Scientist: The target is acylphosphatase from Thermoplasma acidophilum: MWIDIGDAFLALHNADHKTISHGDLLCPIMLVTKRVLFYGRVQGINFRSNTLSKALELNVKGWVMNRIDGSVEAYFSGELCDVMSLINYCVSDMPYAVVKRYDVYDIPYMEFPDFRIKR

The starting design is a 94-residue minibinder: MSAFARIYERLSEKLGGVSLVSFVEALYITSPASKDMRELFRRAARMNEEQEEQFAELLVELYRQYKVKRRMEHEEREEILRKVEAILKAAENQ

Backbone model:
Amino acid sequence: MWIDIGDAFLALHNADHKTISHGDLLCPIMLVTKRVLFYGRVQGINFRSNTLSKALELNVKGWVMNRIDGSVEAYFSGELCDVMSLINYCVSDMPYAVVKRYDVYDIPYMEFPDFRIKR
Amino acid sequence: MSAFARIYERLSEKLGGVSLVSFVEALYITSPASKDMRELFRRAARMNEEQEEQFAELLVELYRQYKVKRRMEHEEREEILRKVEAILKAAENQ
């Protein structure tokens, strides 16, 4: 029987005891690290600086960098829902960006001291 | 049982099991223009059983792109999001 899938199920599954961050009913408290590659019109439009500003707002750590092939690569580390919100921002709300495709890799959780633009 | 618990059950059945984490990830992708999961929950609560099944099938497609292929193409994602919005709007009008 499913009562409130966020709070009860997550507490049993992950041993985290707080299940909320941005959606009180269905946001598990879980620390994740994701490696993301963004492709399309993603360089030369302040993608990295806008990502940095949003990451600070969401308390997501890691880094973002331009790659030689024209893509943007990032490591996003933080609470699951905050990391997902940051990815959605980059894909859907990034000024002037056209993200034609993005790739997401689950990385074992890594702590970062801050969020940086990486060269 | 809430609509989301039923949808999670349907998704798990179709995929032979799915983690709560993967389910939450798929839900976030269905609302890329909004950070407010409460709005998605509110809208989804209006779905009938047929609409819940349709929504779960769209989540299967997103899961396969996001977790299996690890690649989200813009046009494919936009088509799925359009179908999600159509289901949610239909549920609001019944």
């Amino acid at each position: 029987m499913w009562i409130d899938i966020g709070d009860a199920f997550l507490a049993l599954h992950n041993a985290d005891h707080k299940t909320i961050s941005h959606g009180d009913l269905l946001c598990p408290i879980m620390l994740v690290t994701k490696r993301v590659l963004f492709y399309g019109r993603v360089q030369g439009i302040n993608f990295r600086s806008n990502t940095l500003s949003k990451a600070l707002e969401l308390n997501v750590k890691g880094w973002v960098m331009n790659r030689i092939d024209g893509s943007v690569e990032a490591y996003f580390s933080g609470e699951l829902c905050d990391v997902m919100s940051l990815i959605n921002y980059c894909v859907s709300d990034m000024p002037y960006a056209v993200v034609k495709r993005y790739d997401v890799y689950d990385i074992p959780y890594m702590e970062f001291p801050d969020f940086r633009i990486k060269r | 049982m809430s609509a989301f618990a039923r949808i999670y059950e349907r998704l798990s059945e179709k995929l032979g099991g799915v983690s709560l984490v993967s389910f939450v990830e798929a839900l976030y992708i269905t609302s890329p223009a909004s950070k407010d999961m409460r709005e998605l929950f509110r809208r989804a609560a209006r779905m009938n059983e047929e609409q819940e099944e349709q929504f779960a099938e769209l989540l299967v497609e997103l899961y396969r792109q996001y977790k299996v292929k690890r690649r989200m193409e813009h046009e494919e994602r936009e088509e799925i999001l359009r179908k999600v919005e159509a289901i949610l709007k239909a549920a609001e009008n019944q």

Where do they meet?

Colleague: The binder's second helix lies against target Met30, Leu80 and Met84, near Lys34. A binder loop runs along the target strand from Lys100 to Asp106. All structures and binding effects here are computed predictions, however plausible, and none is measured.

Scientist: What does V21E+H74I do?

Colleague: This mutant is predicted to bind better and becomes the parent sequence. In helix 2, binder Glu21 keeps valine's contacts with target Met30 and Leu80 and adds a salt bridge to Lys34, despite nearby Asp106. In helix 5, binder Ile74 retains the backbone hydrogen bond to target Lys100 and adds packing against Val91, Val99 and Tyr102. Charge pairing and hydrophobic contact could both contribute.

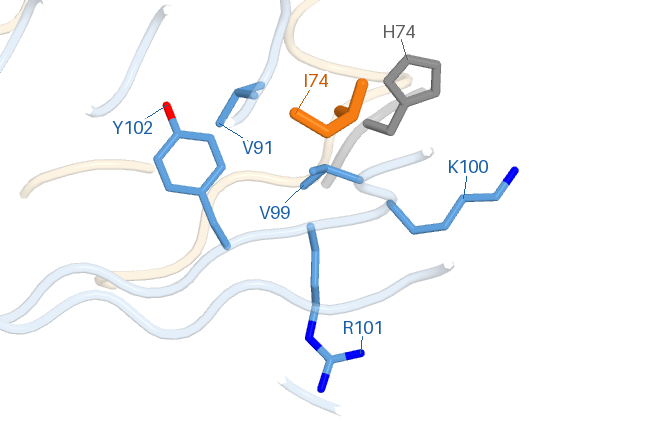
H74I beside target Val91, Val99, Lys100 and Tyr102, with the old side chain gray, the new one orange and target residues blue. Dashes in these pictures mark polar contacts in a single prediction; the discussion ignores those that don't recur across predictions.

Scientist: And Y8L+Y66W?

Colleague: Predicted binding is worse, so the parent sequence stays. Binder position 8, in helix 1, still touches target Ile5. In helix 4, binder Trp66 keeps target Val104 but trades Met84 for Tyr102. The larger ring may fit less well, though neither replacement is isolated.

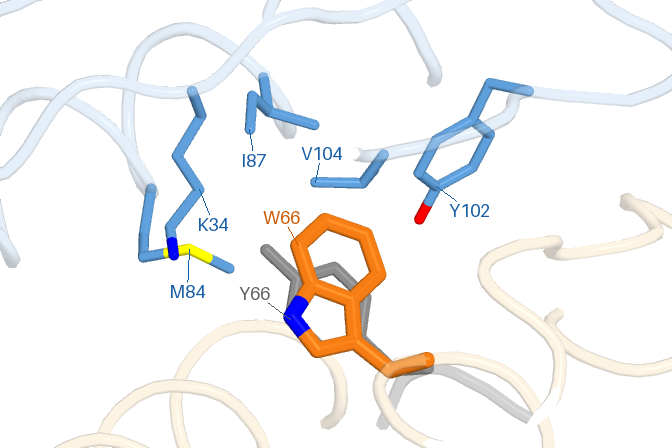
Y66W with target Met84, Tyr102 and Val104.

Scientist: What about F4I, in helix 1?

Colleague: It is predicted to bind about the same and isn't kept. Binder Phe4 has no stable target contact, and isoleucine only grazes target Ile5, suggesting a peripheral position.

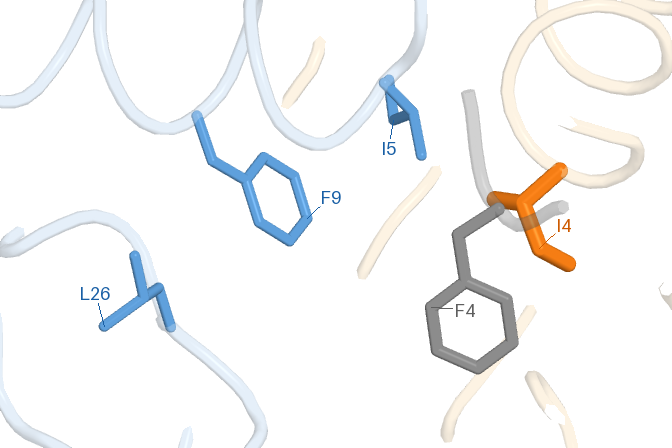
F4I near target Ile5, Phe9 and Leu26.

Scientist: How does Y8V+R42L fare?

Colleague: Predicted binding is essentially unchanged, and the parent sequence stands. The binder shifts, with its Val8 meeting target Ala8, Ala11 and Leu12 instead of Ile5. Position 42, in helix 3, makes no lasting contact either way.

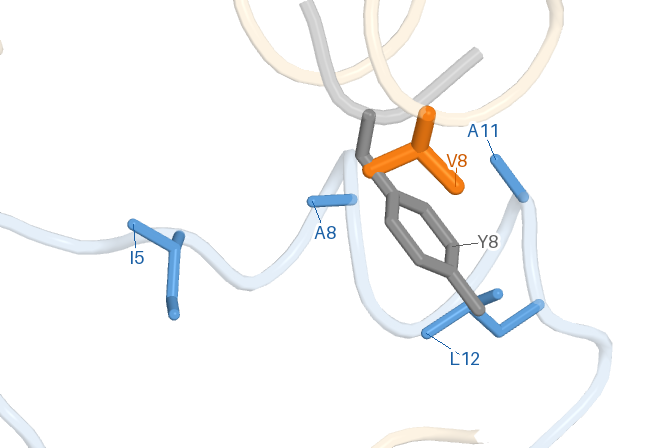
Y8V with target Ile5, Ala8, Ala11 and Leu12.

Scientist: What happens with R71M, in the loop?

Colleague: The prediction is for similar binding, so arginine stays. Binder Arg71 forms a salt bridge with target Asp103 but also lies against positively charged Arg101. Methionine only brushes them in a shifted pose, so losing an attraction and a repulsion may cancel out.

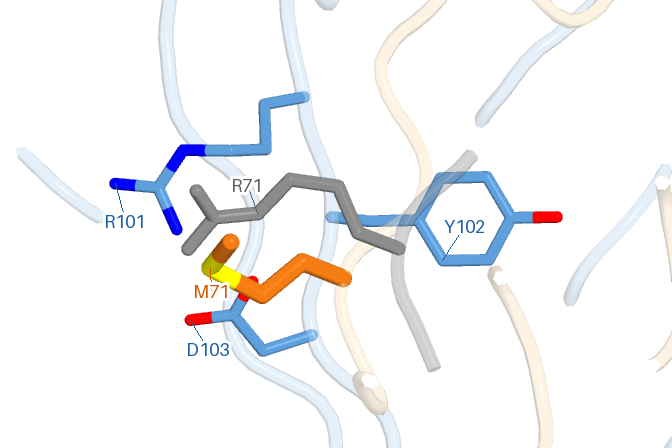
R71M beside target Arg101, Tyr102 and Asp103.

Scientist: And E25Y+E73D?

Colleague: That mutant is predicted to bind far worse and is dropped. In helix 2, binder Glu25 pairs with target Lys34 and packs against Leu80 and Met84; tyrosine keeps only Met84. In the loop, the shorter Asp73 loosens its contact with target Arg101. Binder Tyr66 also loses target Met84. The missing salt bridge is a plausible cause, but the replacements come together.

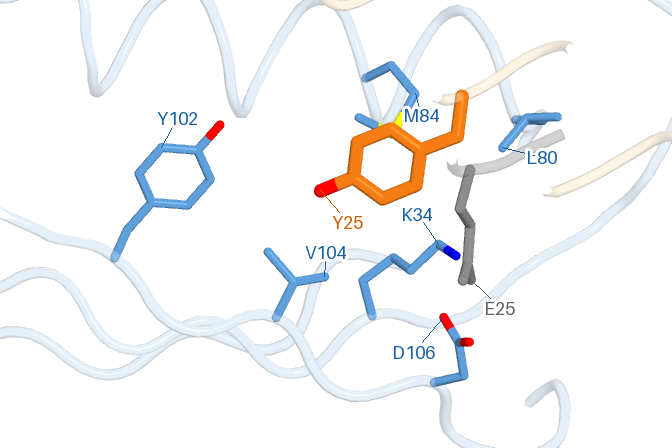
E25Y with target Lys34, Leu80 and Met84.

Scientist: What about A5L+F41I?

Colleague: Binding is predicted to be much the same, and neither is kept. Binder position 5, in helix 1, stays off the target. In helix 3, Ile41 loses phenylalanine's contact with target Leu26, which seems dispensable.

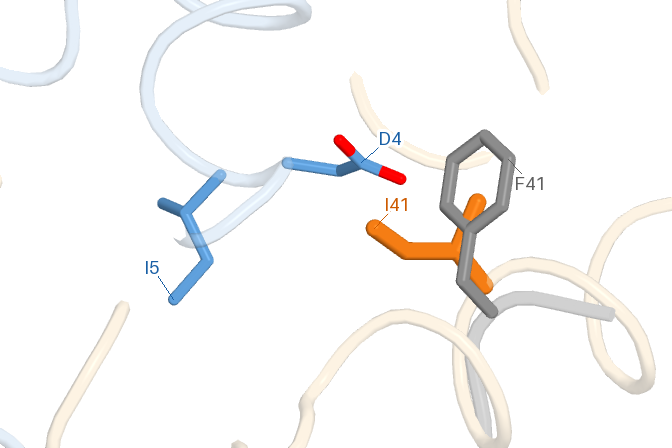
F41I near target Asp4 and Ile5, with the old binder laid onto the new pose.

Scientist: And A5L+R70K?

Colleague: Predicted binding holds level, leaving the parent sequence in place. Binder Leu5 makes no stable contact. In the loop, Lys70 keeps arginine's backbone hydrogen bond to target Val104 but exchanges the Asp106 salt bridge for packing on Tyr105, so that bridge appears unnecessary.

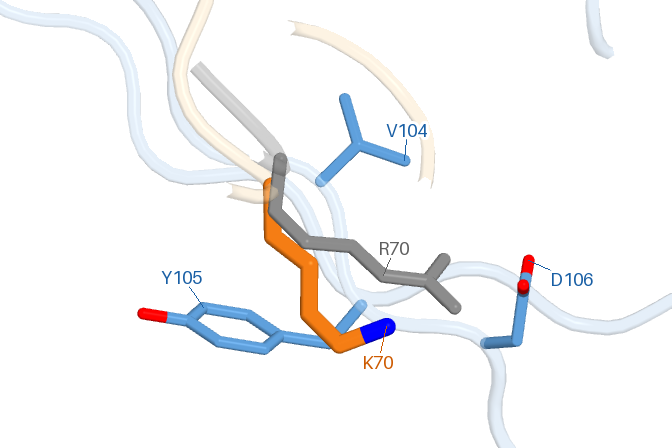
R70K beside target Val104, Tyr105 and Asp106.

Scientist: What does M72F do in that loop?

Colleague: It is predicted to bind worse and is set aside. Like methionine, binder Phe72 packs against target Tyr102 and hydrogen-bonds to its backbone. However, binder Ile74 loses target Val91, so the rigid ring may disturb neighboring packing.

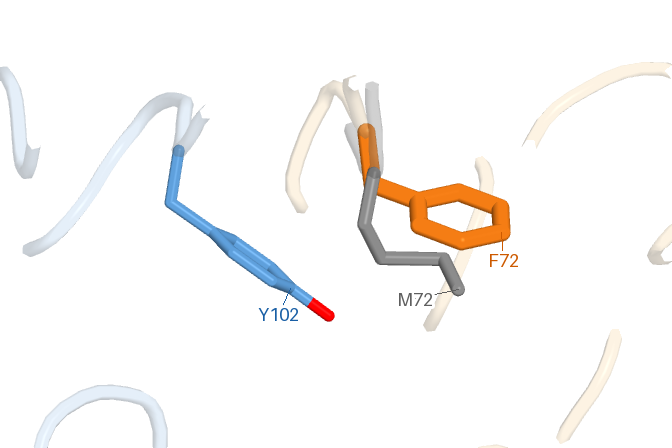
M72F against target Tyr102.

Scientist: And M72T?

Colleague: Worse binding is predicted here too, so methionine remains. Both interactions with target Tyr102 persist, but binder Arg70 alters its hydrogen bonding to target Val104, and binder Arg71 loses packing on Asp103. With smaller and larger replacements both unfavorable, methionine's flexible, unbranched shape may be what fits.

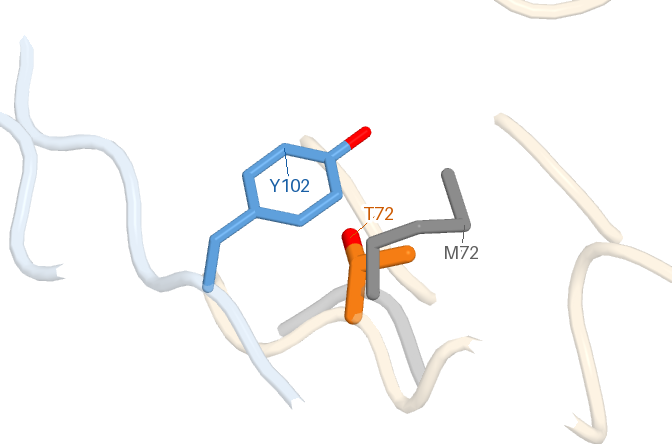
M72T against target Tyr102.

Scientist: How about E21Y+E73T?

Colleague: This pair is predicted to bind far worse and is discarded. Binder Tyr21 adds packing on target Val32 and hydrogen bonds to Lys34 and Asp106, but gives up the salt bridge. Thr73 still touches target Arg101. The binder shifts: its Glu25 loses target Leu80, and its Tyr66 loses Met84 and Val104. New local contacts apparently cannot repay that wider disruption.

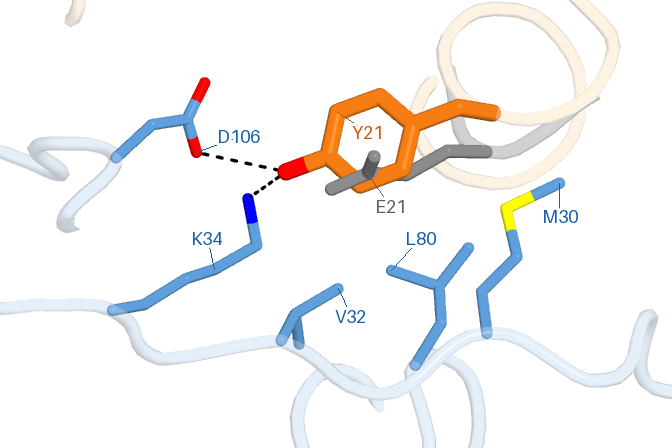
E21Y with target Met30, Val32, Lys34, Leu80 and Asp106.

Scientist: What about R70E?

Colleague: It is predicted to bind better and joins the parent sequence. Binder Glu70 packs against target Tyr105, giving up both the backbone hydrogen bond to Val104 and the salt bridge to Asp106. Those contacts don't explain the gain. Reversing the charge might suit a loop crowded with positive residues, which lysine would not relieve, but that is conjecture.

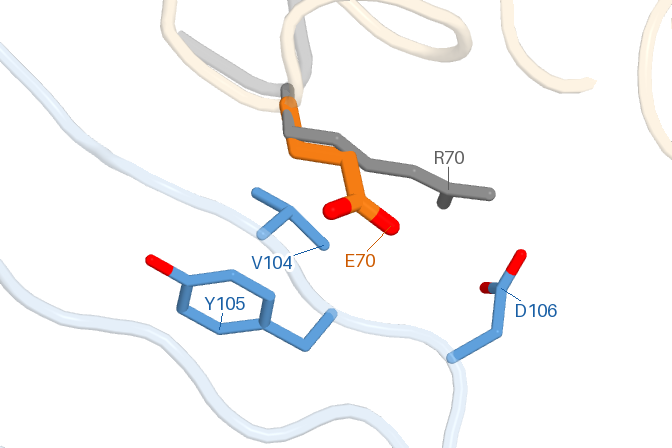
R70E beside target Val104, Tyr105 and Asp106.

Scientist: And Y8F+M72Y?

Colleague: Predicted binding is far worse, so neither carries forward. Binder position 8 moves from target Leu12 to Ile5. Tyr72 keeps its interactions with target Tyr102, while binder Arg77 loses its hydrogen bond to Ser92 and gains bonds to Asn88 and Tyr102. This fits a preference for methionine at 72, although Y8F may share responsibility.

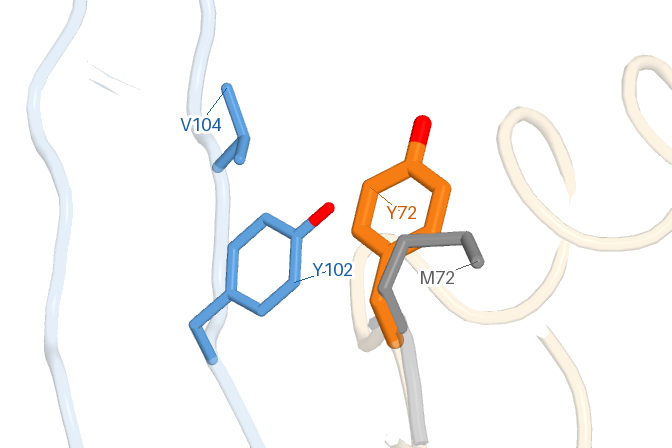
M72Y near target Tyr102 and Val104.

Scientist: What comes of K67L+E70R?

Colleague: The mutant is predicted to bind worse, and the parent sequence holds. In helix 4, binder Leu67 loses lysine's salt bridge to target Asp106 and makes no stable contact. Binder Arg70 regains target Val104 and Asp106 but approaches the like charge of Lys34. Undoing R70E could account for the decline, so Lys67's own importance is uncertain.

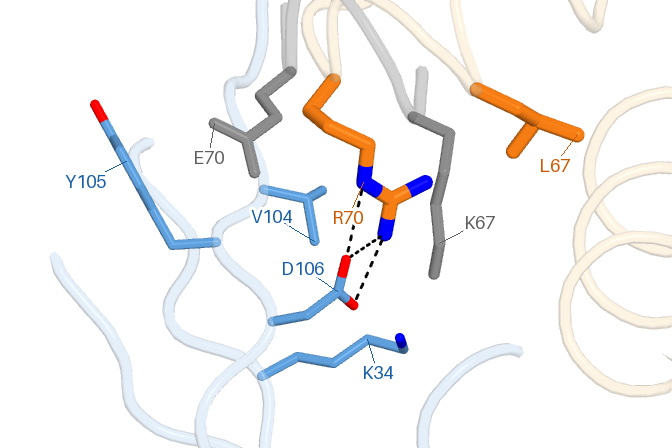
K67L+E70R with target Lys34, Val104, Tyr105 and Asp106.

Scientist: And A26L+T30V, in helix 2?

Colleague: Better binding is predicted, and both enter the parent sequence. Neither binder position has a stable target contact before or after, and binder Arg71 even loses packing on target Asp103, so contacts offer no explanation. The more hydrophobic side chains might steady the binder's own fold.

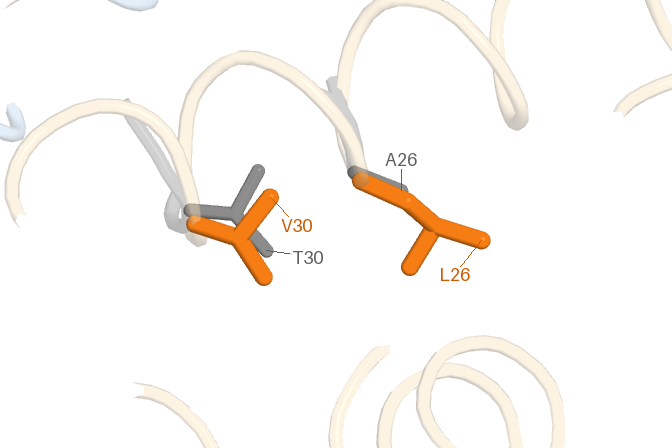
A26L+T30V, with no target residue close enough to be drawn.

Scientist: What about L20M, in the same helix?

Colleague: It is predicted to bind comparably and isn't adopted. Binder Leu20 rests against target His13 and Met30, whereas methionine reaches Phe9, apparently an even exchange.

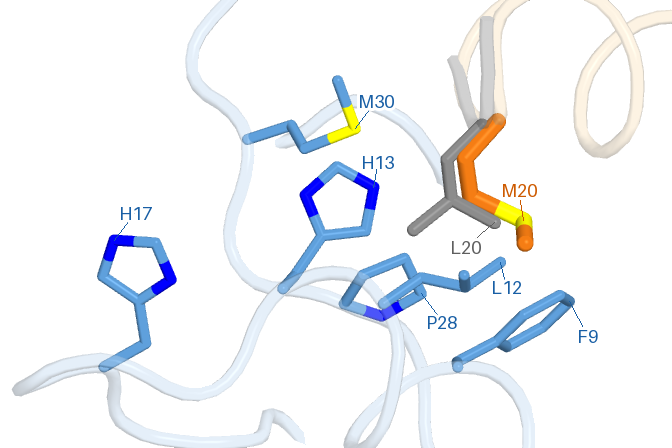
L20M with target Phe9, His13 and Met30.

Scientist: And L20I+E73D?

Colleague: Predicted binding is about equal, so the parent sequence stays. Binder Ile20 keeps target Met30 and swaps His13 for Phe9, while Asp73 only skims target Lys100 and Arg101. Tolerance of E73D here suggests that E25Y drives the earlier large loss, though the backgrounds differ.

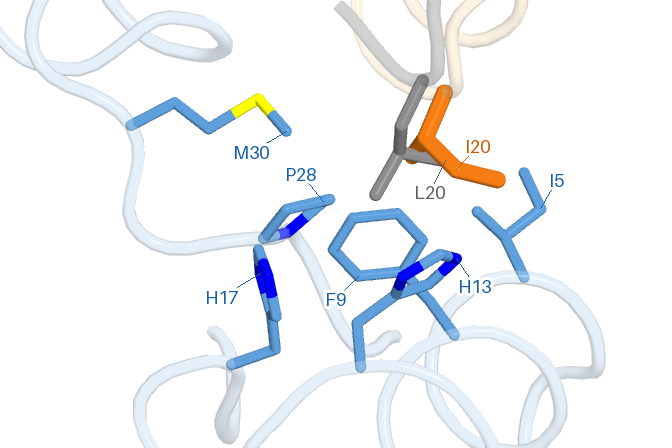
L20I with target Phe9, His13 and Met30.

Scientist: Which design is best overall?

Colleague: The one carrying V21E+A26L+T30V+R70E+H74I, which has a confidently modelled interface and is predicted to bind far better than the start: MSAFARIYERLSEKLGGVSLESFVELLYIVSPASKDMRELFRRAARMNEEQEEQFAELLVELYRQYKVKERMEIEEREEILRKVEAILKAAENQ

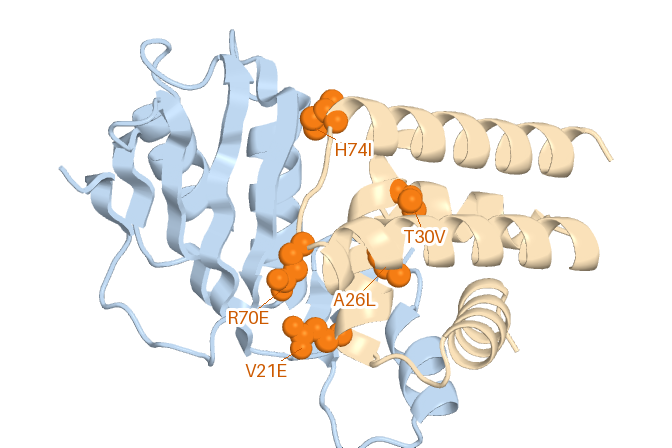
The final complex, with the target pale blue, the binder pale orange and side chains that differ from the start as orange spheres.

Scientist: So what does this target want from a binder?

Colleague: The predictions favor glutamates at binder positions 21 and 25, pairing with target Lys34 while packing against Met30, Leu80 and Met84. Binder Val24 and Tyr28 extend that packing, though neither is varied. Along the target strand, they favor binder Tyr66 against Val104, glutamate at 70 by Tyr105, flexible methionine at 72 on Tyr102, and hydrophobic isoleucine at 74 against Val99 and Tyr102. Leu26 and Val30 in the binder appear to help indirectly, and position 20 accepts several aliphatic side chains.

They disfavor aromatic residues or threonine at 72, and probably tyrosine at 21 or 25 and tryptophan at 66. Apart from positions 70 and 72, these preferences rest largely on paired replacements, so individual contributions remain uncertain.